# Shaping a nanobody against holo-[acyl-carrier-protein] synthase

Our target was holo-[acyl-carrier-protein] synthase from Thermoprotei, an enzyme of the family that attaches a phosphopantetheine arm to acyl carrier protein. The site was a surface of helices and loops with a short stretch of strand, mixing charged and hydrophobic side chains.

Here is the target sequence: MGGRLILGVGVDIESVSRLRNIRASVRERMINRILTDKEKAYCLGRVDPYPCIVARFCVKEAFVKALGIKDSWSIPFRDVEVLGRPPTLSARGKAKEILDKLGAKKIHISLSHTSDYAVAMVIIEG

And here is the starting nanobody: QVQLQESGGGLVQPGGSLRLSCAASGDISRILFMGWYRQSPGKQRELVATIFRSPGLDHVYSVKGRFTISRENAKNAWYLQMNSLKPEDTGVYYCHALSMSGTESWGQGTQVTVSS

Predicted structure:
């Protein structure tokens, strides 16, 4: 029996108001590249979808930071999915391969937002 | 802040090739799209090519298949390979980055001249 180990920690913060104010076509391209279809449907069902969307951006960035790998851009954003209440992170594809190689057993996430900012933290436990 | 530096522009004969380079420095972890715009004489700046930083269903834009964008993540750089150049490709070429926040960053521009 070994103790629990923190394999990595990541945090990210992002402006919600800036996402509201960029050109709509650019915003749609960003959302479609970053969110899964389920995440998009969930967030767009909310009265104000943008804090939900930006918080998921933050979780995915924090996750990549927590992995601590040299080529973090090799991981598709859509390999990571954040759903549920409370939200949990699931991984597939390249993201899952890296987690398996690291010996990750649990992934903890927390996120919060205002109308202006969203923040997320990811802890990878082995 | 992201800083962008272009290189590789110049004078070339019709049918020739050029390779433009863009080096990014500063807060590059926030870059989401990397790309190239151009401004021909008497025209508005237009998108030439863009690439999304992570793999997946990304869209690479090229001028009638003659231009190819590529990137080198280890060097924080991206490139525009311009083949079969024509006089109408003459203009100032700008490298461009769009951050996750929606902030745009631009290089100073490099002149490309295709003369007969």
């Amino acid at each position: 029996m070994g103790g629990r180990l923190i394999l990595g920690v990541g945090v990210d913060i992002e402006s919600v108001s800036r996402l509201r104010n960029i050109r709509a076509s650019v915003r749609e391209r960003m959302i479609n590249r970053i969110l899964t279809d389920k995440e998009k449907a969930y967030c767009l069902g909310r009265v104000d979808p943008y804090p939900c969307i930006v918080a998921r951006f933050c979780v995915k960035e924090a996750f990549v930071k927590a992995l601590g790998i040299k080529d973090s851009w090799s991981i598709p954003f859509r390999d990571v999915e954040v759903l549920g209440r409370p939200p949990t992170l699931s991984a597939r594809g390249k993201a899952k391969e890296i987690l398996d190689k690291l010996g990750a057993k649990k992934i903890h996430i927390s996120l919060s937002h205002t109308s202006d900012y969203a923040v997320a933290m990811v802890i990878i436990e082995g | 802040q992201v800083q962008l530096q272009e290189s590789g522009g110049g004078l070339v004969q019709p049918g020739g090739s050029l390779r433009l380079s863009c080096a990014a420095s500063g807060d590059i972890s926030r870059i989401l799209f990397m790309g190239w715009y151009r401004q021909s004489p008497g025209k508005q700046r237009e998108l030439v090519a863009t690439i999304f930083r992570s793999p997946g269903l990304d869209h690479v834009y090229s001028v009638k298949g003659r231009f190819t964008i590529s990137r080198e993540n280890a060097k924080n750089a991206w490139y525009l390979q311009m083949n079969s150049l024509k006089p109408e490709d003459t203009g100032v070429y700008y490298c461009h980055a769009l951050s996750m926040s929606g902030t745009e960053s631009w290089g100073q521009g490099t002149q490309v001249t295709v003369s007969s």

Residues are numbered sequentially along each chain, not by an antibody scheme. Every structure and every outcome here was computed, and none was measured. Each variant carried one or two swaps in the binder and was compared with the baseline, the best design up to that point.

## 1. Positions 101 and 102

We began in CDR3, with phenylalanine in place of Ser101 and glutamine in place of Gly102. The serine had hydrogen-bonded through its backbone to target Glu14 and rested against target Arg18, while the glycine grazed target Ile22.

Bearing these swaps, the binder was predicted to bind less strongly, so we kept the starting design. No reliable pose emerged. Two larger neighbours may have crowded the loop, but neither could be blamed individually.

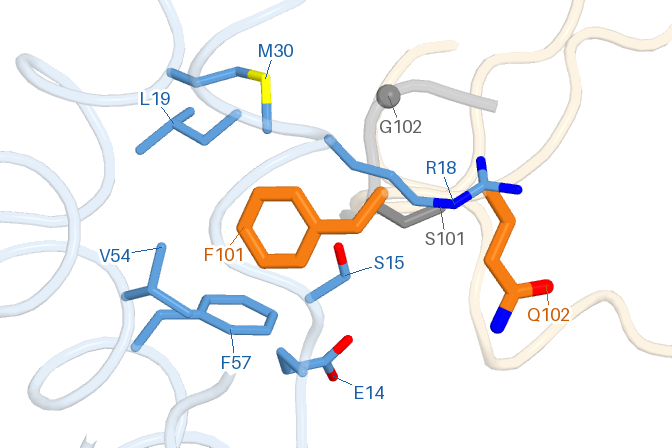
Phe101 and Gln102 near target Glu14, Arg18 and Met30, with old side chains in gray, new ones in orange and target residues in blue. In every panel, a dashed line is a polar contact in that particular model; some don't hold up in repeat predictions, and the text doesn't count them.

## 2. Position 52

In CDR2 came tyrosine in place of Phe52, whose ring had lain against target Arg33 and Phe77.

With this swap, the modelled complex seemed more tightly bound, and it became the baseline. Tyr52 kept the contact with Arg33, while binder Met100 took up the one with Phe77. Binder Tyr37 and Ser54 gained hydrogen bonds to target Arg23 and the backbone of target Trp73, respectively, although a few other contacts disappeared. The hydroxyl probably favoured a small repositioning, since it made no evident bond itself.

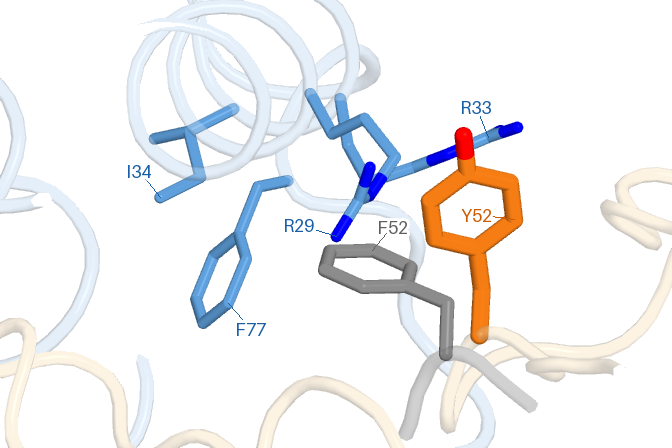
Tyrosine in place of Phe52, with target Arg29, Arg33 and Phe77.

## 3. Positions 30 and 33

CDR1 received asparagine in place of Arg30 and glutamate in place of Phe33. The arginine had formed salt bridges with target Asp12, Glu14 and Glu61, despite lying near target Lys65. The phenylalanine had leaned on target Arg29 and Arg33.

This variant's predicted affinity decreased sharply. Asn30 only brushed Glu14 and Glu61, while Glu33 paired with both target arginines. Apparently those new salt bridges could not repay the combined loss of the old ones and the aromatic ring.

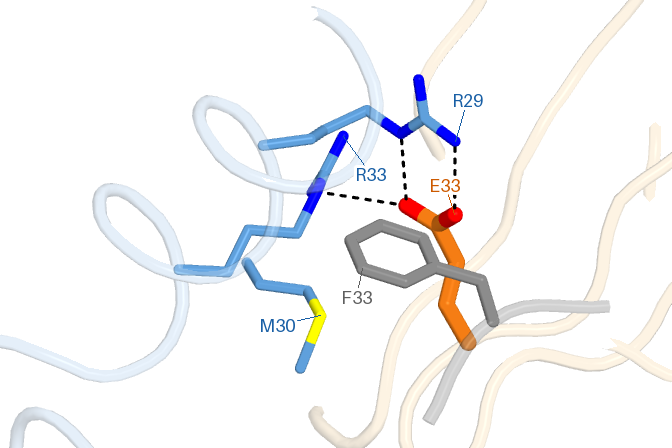
Glutamate in place of Phe33, with target Arg29, Met30 and Arg33.

## 4. Positions 52 and 53

Next we had aspartate in place of Tyr52 and phenylalanine in place of Arg53. The tyrosine had rested on target Arg33. The arginine had paired with target Glu61 and lain against target Trp73 and Phe77.

Bearing these swaps, the binder was expected to bind far less strongly, and it had no dependable pose. Losing a ring and a salt bridge together could explain that, though their shares were unknown.

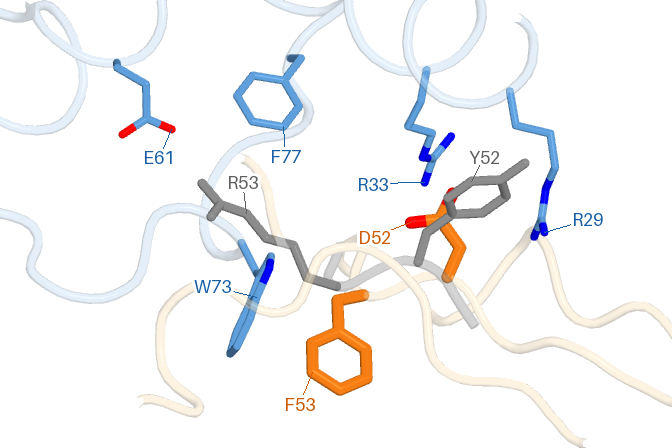
Asp52 and Phe53, with target Arg33, Glu61, Trp73 and Phe77.

## 5. Positions 29 and 30

Back in CDR1, we had valine in place of Ser29 and serine in place of Arg30. Ser29 had made a backbone hydrogen bond to target Trp73, and Arg30 had reached the target's acidic cluster of Asp12, Glu14 and Glu61.

With these swaps, the computed complex seemed far more loosely bound, and its arrangement was uncertain. A short, neutral serine cannot replace those salt bridges. That made Arg30 a plausible anchor for this baseline, although the valine may also have hurt.

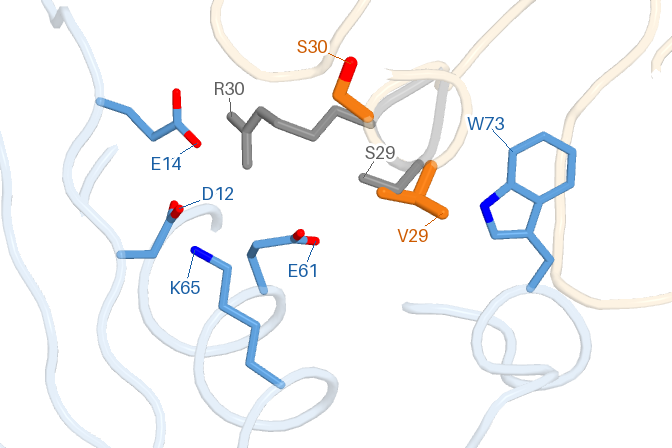
Val29 and Ser30 laid onto the earlier design's pose, with target Asp12, Glu14, Glu61 and Trp73.

## 6. Positions 52 and 58

This variant had phenylalanine in place of Tyr52 and glutamine in place of Asp58. Both old CDR2 residues had touched target Arg33, the aspartate through a salt bridge.

Its predicted affinity decreased. Phe52 regained target Phe77, but Gln58 found no lasting partner, and the hydrogen bonds that binder Tyr37 and Ser54 had gained in variant 2 vanished. Undoing that earlier swap probably accounted for some of the decline, and losing the salt bridge may have added to it.

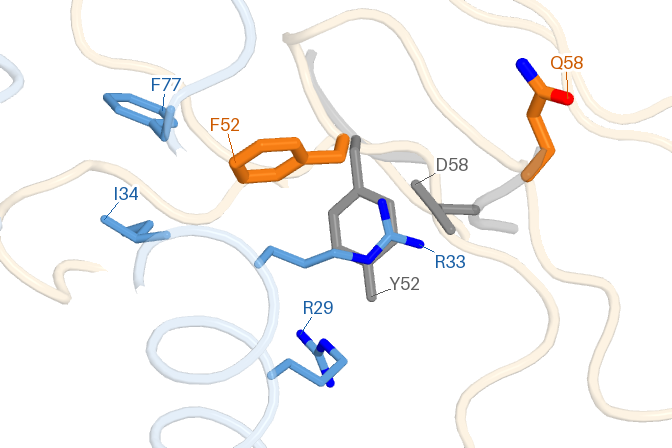
Phe52 and Gln58, with target Arg29, Arg33 and Phe77.

## 7. Positions 53 and 100

Then came tryptophan in place of Arg53 and isoleucine in place of Met100. The arginine had contacted target Glu61, Trp73 and Phe77, while the CDR3 methionine had nestled among target Ile34, Phe57 and Phe77.

Bearing these swaps, the binder was predicted to bind far less strongly. No trustworthy pose was found. Tryptophan may have been too bulky, or branched isoleucine may have been unable to follow methionine's flexible path.

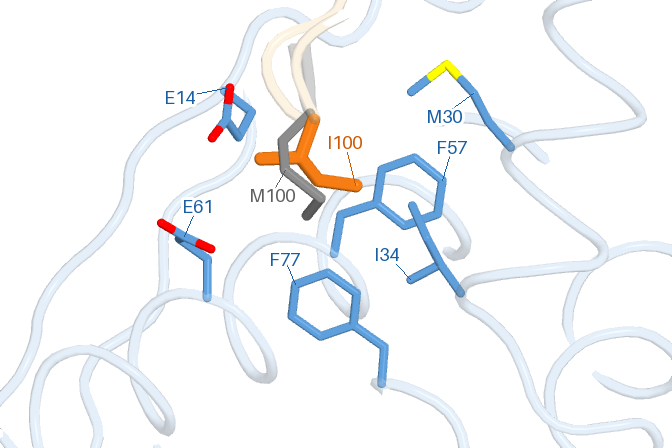
Isoleucine in place of Met100, laid onto the earlier design's pose, with target Ile34, Phe57 and Phe77.

## 8. Position 33

Here the only swap was leucine in place of Phe33, the CDR1 ring lying against target Arg29 and Arg33.

With leucine, the modelled complex seemed much more loosely bound. Leu33 scarcely reached Arg29, and binder Ser54 lost its hydrogen bond to target Trp73. Hydrophobicity alone appeared insufficient. A broad, flat ring probably suited these arginines better, which also fitted the glutamate result in variant 3.

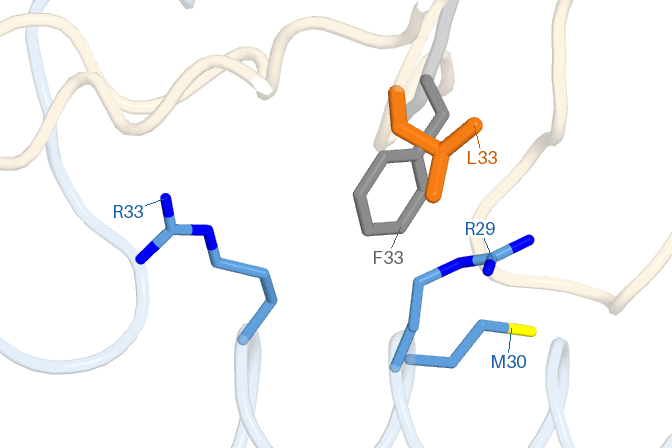
Leucine in place of Phe33, with target Arg29, Met30 and Arg33.

## 9. Position 52

We next considered tryptophan in place of Tyr52, which had rested on target Arg33.

The variant's predicted affinity decreased steeply. Trp52 touched more of the target, spanning Arg29, Met30 and Arg33. However, binder Leu32 lost target Ile34, and binder Met34 and Ser54 both lost target Trp73. The larger ring may have won its contacts by displacing its neighbours.

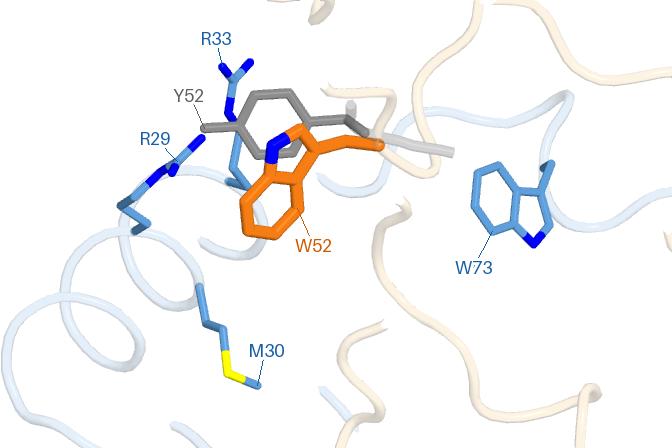
Tryptophan in place of Tyr52, with target Arg29, Met30, Arg33 and Trp73.

## 10. Positions 53 and 102

This variant combined proline in place of Arg53 with phenylalanine in place of Gly102. The arginine had engaged target Glu61, Trp73 and Phe77, whereas the glycine had only skimmed target Arg18, Ile22 and Met30.

Bearing these swaps, the binder was predicted to bind more strongly, and it became the baseline. Phe102 settled among target Arg18, Leu19, Met30, Val54 and Phe57. Pro53 kept only Trp73, to which binder Ile31 gained a backbone hydrogen bond. Filling a largely hydrophobic pocket seemed a likely benefit, though proline may also have helped by stiffening CDR2. The salt bridge from position 53 was dispensable in this combination.

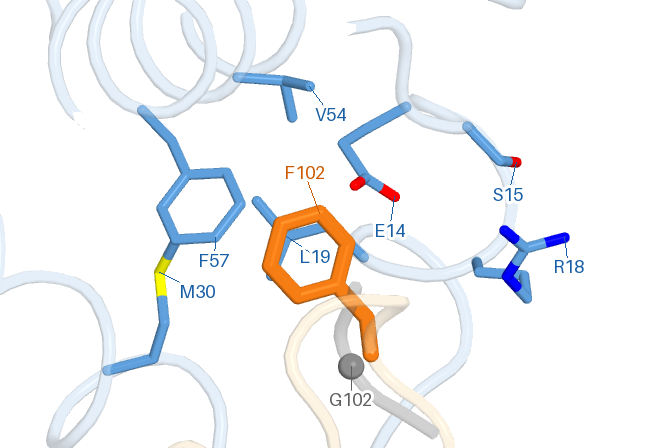
Phenylalanine in place of Gly102, with target Arg18, Leu19, Met30, Val54 and Phe57.

## 11. Positions 54 and 102

Next came arginine in place of Ser54 and leucine in place of Phe102. The serine had lightly touched target Trp73, and the phenylalanine had occupied the pocket around target Leu19, Met30 and Phe57.

With these swaps, the computed complex seemed more loosely bound. Leu102 retained only Met30 and Phe57, and Arg54 brought a positive charge close to target Arg33. Poorer filling and charge repulsion were both plausible causes.

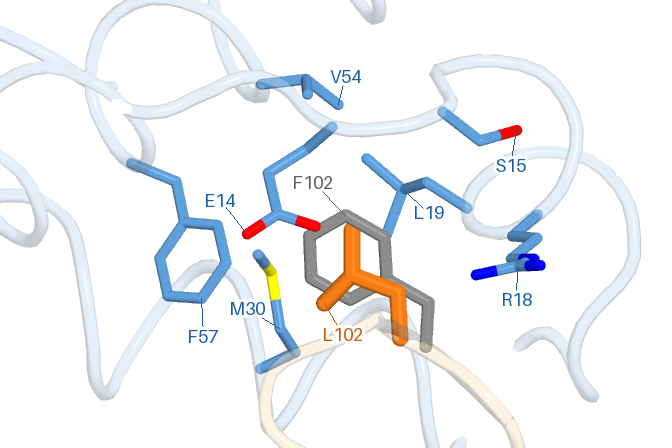
Leucine in place of Phe102, with target Leu19, Met30, Val54 and Phe57.

## 12. Positions 50 and 52

CDR2 now received serine in place of Thr50 and isoleucine in place of Tyr52. The threonine had hydrogen-bonded to target Arg29, and the tyrosine had lain against target Arg33.

This variant's expected affinity decreased. Both new residues kept those contacts, so the direct interactions explained little. Elsewhere, binder Tyr37 lost a hydrogen bond to Arg29 and binder Arg45 approached the like charge of target Arg23, hinting at a less favourable seating.

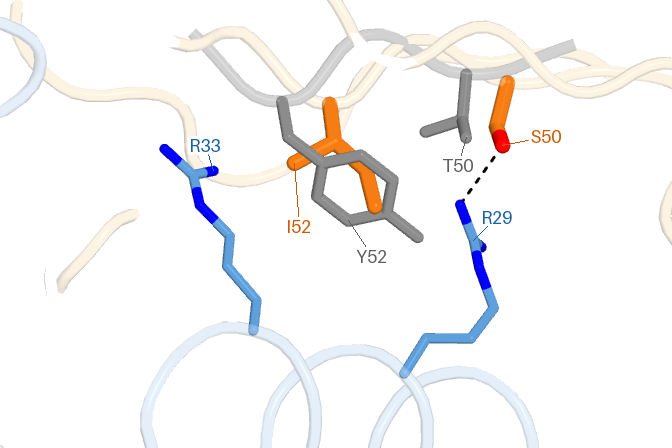
Ser50 and Ile52, with target Arg29 and Arg33.

## 13. Positions 53 and 102

Here we had arginine in place of Pro53 and leucine in place of Phe102. The proline had rested on target Trp73, and the phenylalanine had reached from target Arg18 across to Val54 and Phe57.

Bearing these swaps, the binder was predicted to bind less strongly. Arg53 recovered its salt bridge to target Glu61, but binder Arg30 lost its own to that residue. Leu102 touched target Arg18, Leu19 and Met30 while missing Val54 and Phe57. As in variant 11, leucine seemed too small to span the pocket, though again it was not tested alone.

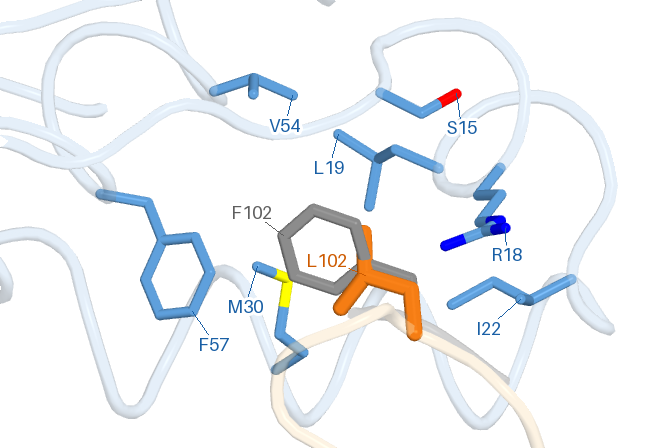
Leucine in place of Phe102, with target Arg18, Leu19, Met30, Val54 and Phe57.

## 14. Positions 54 and 98

This variant had glycine in place of Ser54 and phenylalanine in place of Leu98. The serine had grazed target Trp73, while the CDR3 leucine had covered target Ile22, Val26 and Met30.

With these swaps, the modelled complex seemed more tightly bound, and it became the baseline. Phe98 covered the same hydrophobic patch, and Gly54 only brushed target Arg33 and Trp73. The contacts offered no clear explanation. Glycine may have eased the turn after Pro53, or the ring may have fitted more snugly.

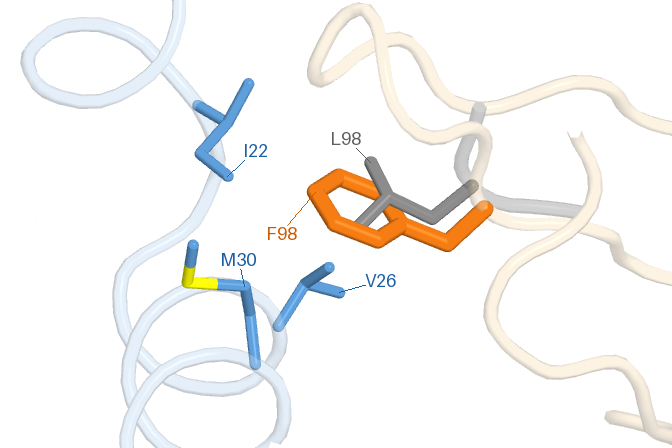
Phenylalanine in place of Leu98, with target Ile22, Val26 and Met30.

## 15. Positions 98 and 103

In CDR3 we then had valine in place of Phe98 and arginine in place of Thr103. The phenylalanine had lain on target Ile22, Val26 and Met30, and the threonine had hardly touched target Arg18.

The variant's predicted affinity was roughly maintained, and the baseline stayed. Val98 kept Val26 and Met30, while binder Glu104 shifted from Val26 to Ile22. Arg103 lay against Arg18 despite their like charges. Either both swaps were tolerated or their effects cancelled.

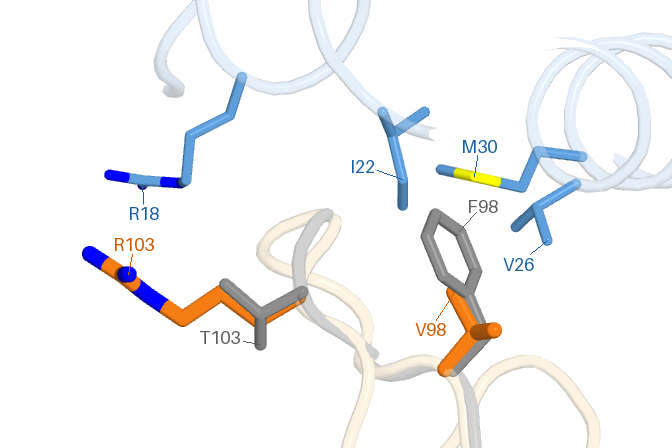
Val98 and Arg103, with target Arg18, Ile22, Val26 and Met30.

## 16. Position 103

This variant had just arginine in place of Thr103, which had made only glancing contact with target Arg18.

Bearing this swap, the binder was predicted to bind with about the same strength, so we kept the threonine. Arg103 again lay against Arg18, where added contact may have offset repulsion. This suggested that valine at position 98 had also been roughly neutral.

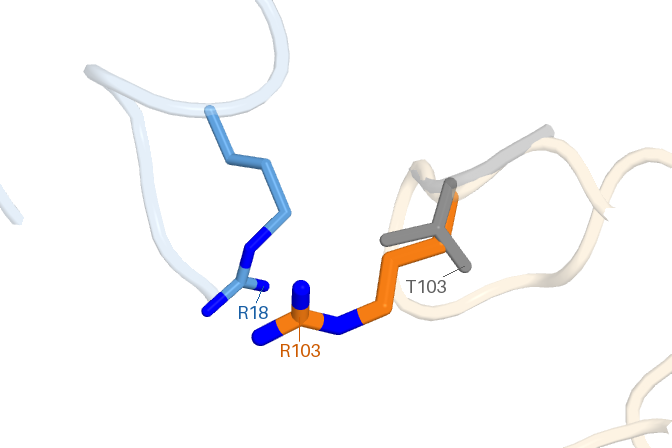
Arginine in place of Thr103, with target Arg18.

## What the predictions favoured

The best design was variant 14, which carried Tyr52, Pro53, Gly54, Phe98 and Phe102. It was predicted to bind far more strongly than the starting nanobody, with a confidently modelled interface.

Here is its sequence: QVQLQESGGGLVQPGGSLRLSCAASGDISRILFMGWYRQSPGKQRELVATIYPGPGLDHVYSVKGRFTISRENAKNAWYLQMNSLKPEDTGVYYCHAFSMSFTESWGQGTQVTVSS

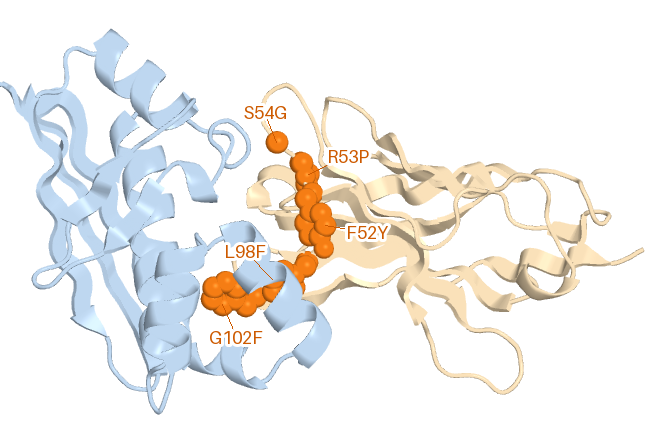
The whole final complex, with the target in pale blue, the binder in pale orange and the side chains that differ from the start as orange spheres.

The predictions favoured hydrophobic cover around target Met30. Binder Phe102 filled the pocket that Met30 shares with Leu19, Val54 and Phe57, and binder Met100 also reached Phe57. Binder position 98 covered target Val26 and Met30, where a nonpolar side chain seemed enough without a ring.

The target's Arg23, Arg29 and Arg33 were best served by aromatic rings and hydrogen-bonding groups. The clearest preferences were phenylalanine at binder position 33 and tyrosine at 52. Binder Tyr37, Thr50 and Tyr52 all hydrogen-bonded to Arg29, and binder Glu104 paired with Arg23. The compact Pro53, Gly54 and Pro55 turn lay along the target's Trp73 loop, which binder Ile31 also held.

The predictions argued most directly against leucine at binder position 33 and tryptophan at 52. Paired swaps also counselled caution about large aromatics at 53, arginine at 54, leucine at 102 and removing Arg30, although that arginine was no longer among the final design's main contacts. Across these variants, an extra salt bridge or a wider contact did not by itself make a better predicted binder, and the fit of the neighbouring residues seemed to matter as much.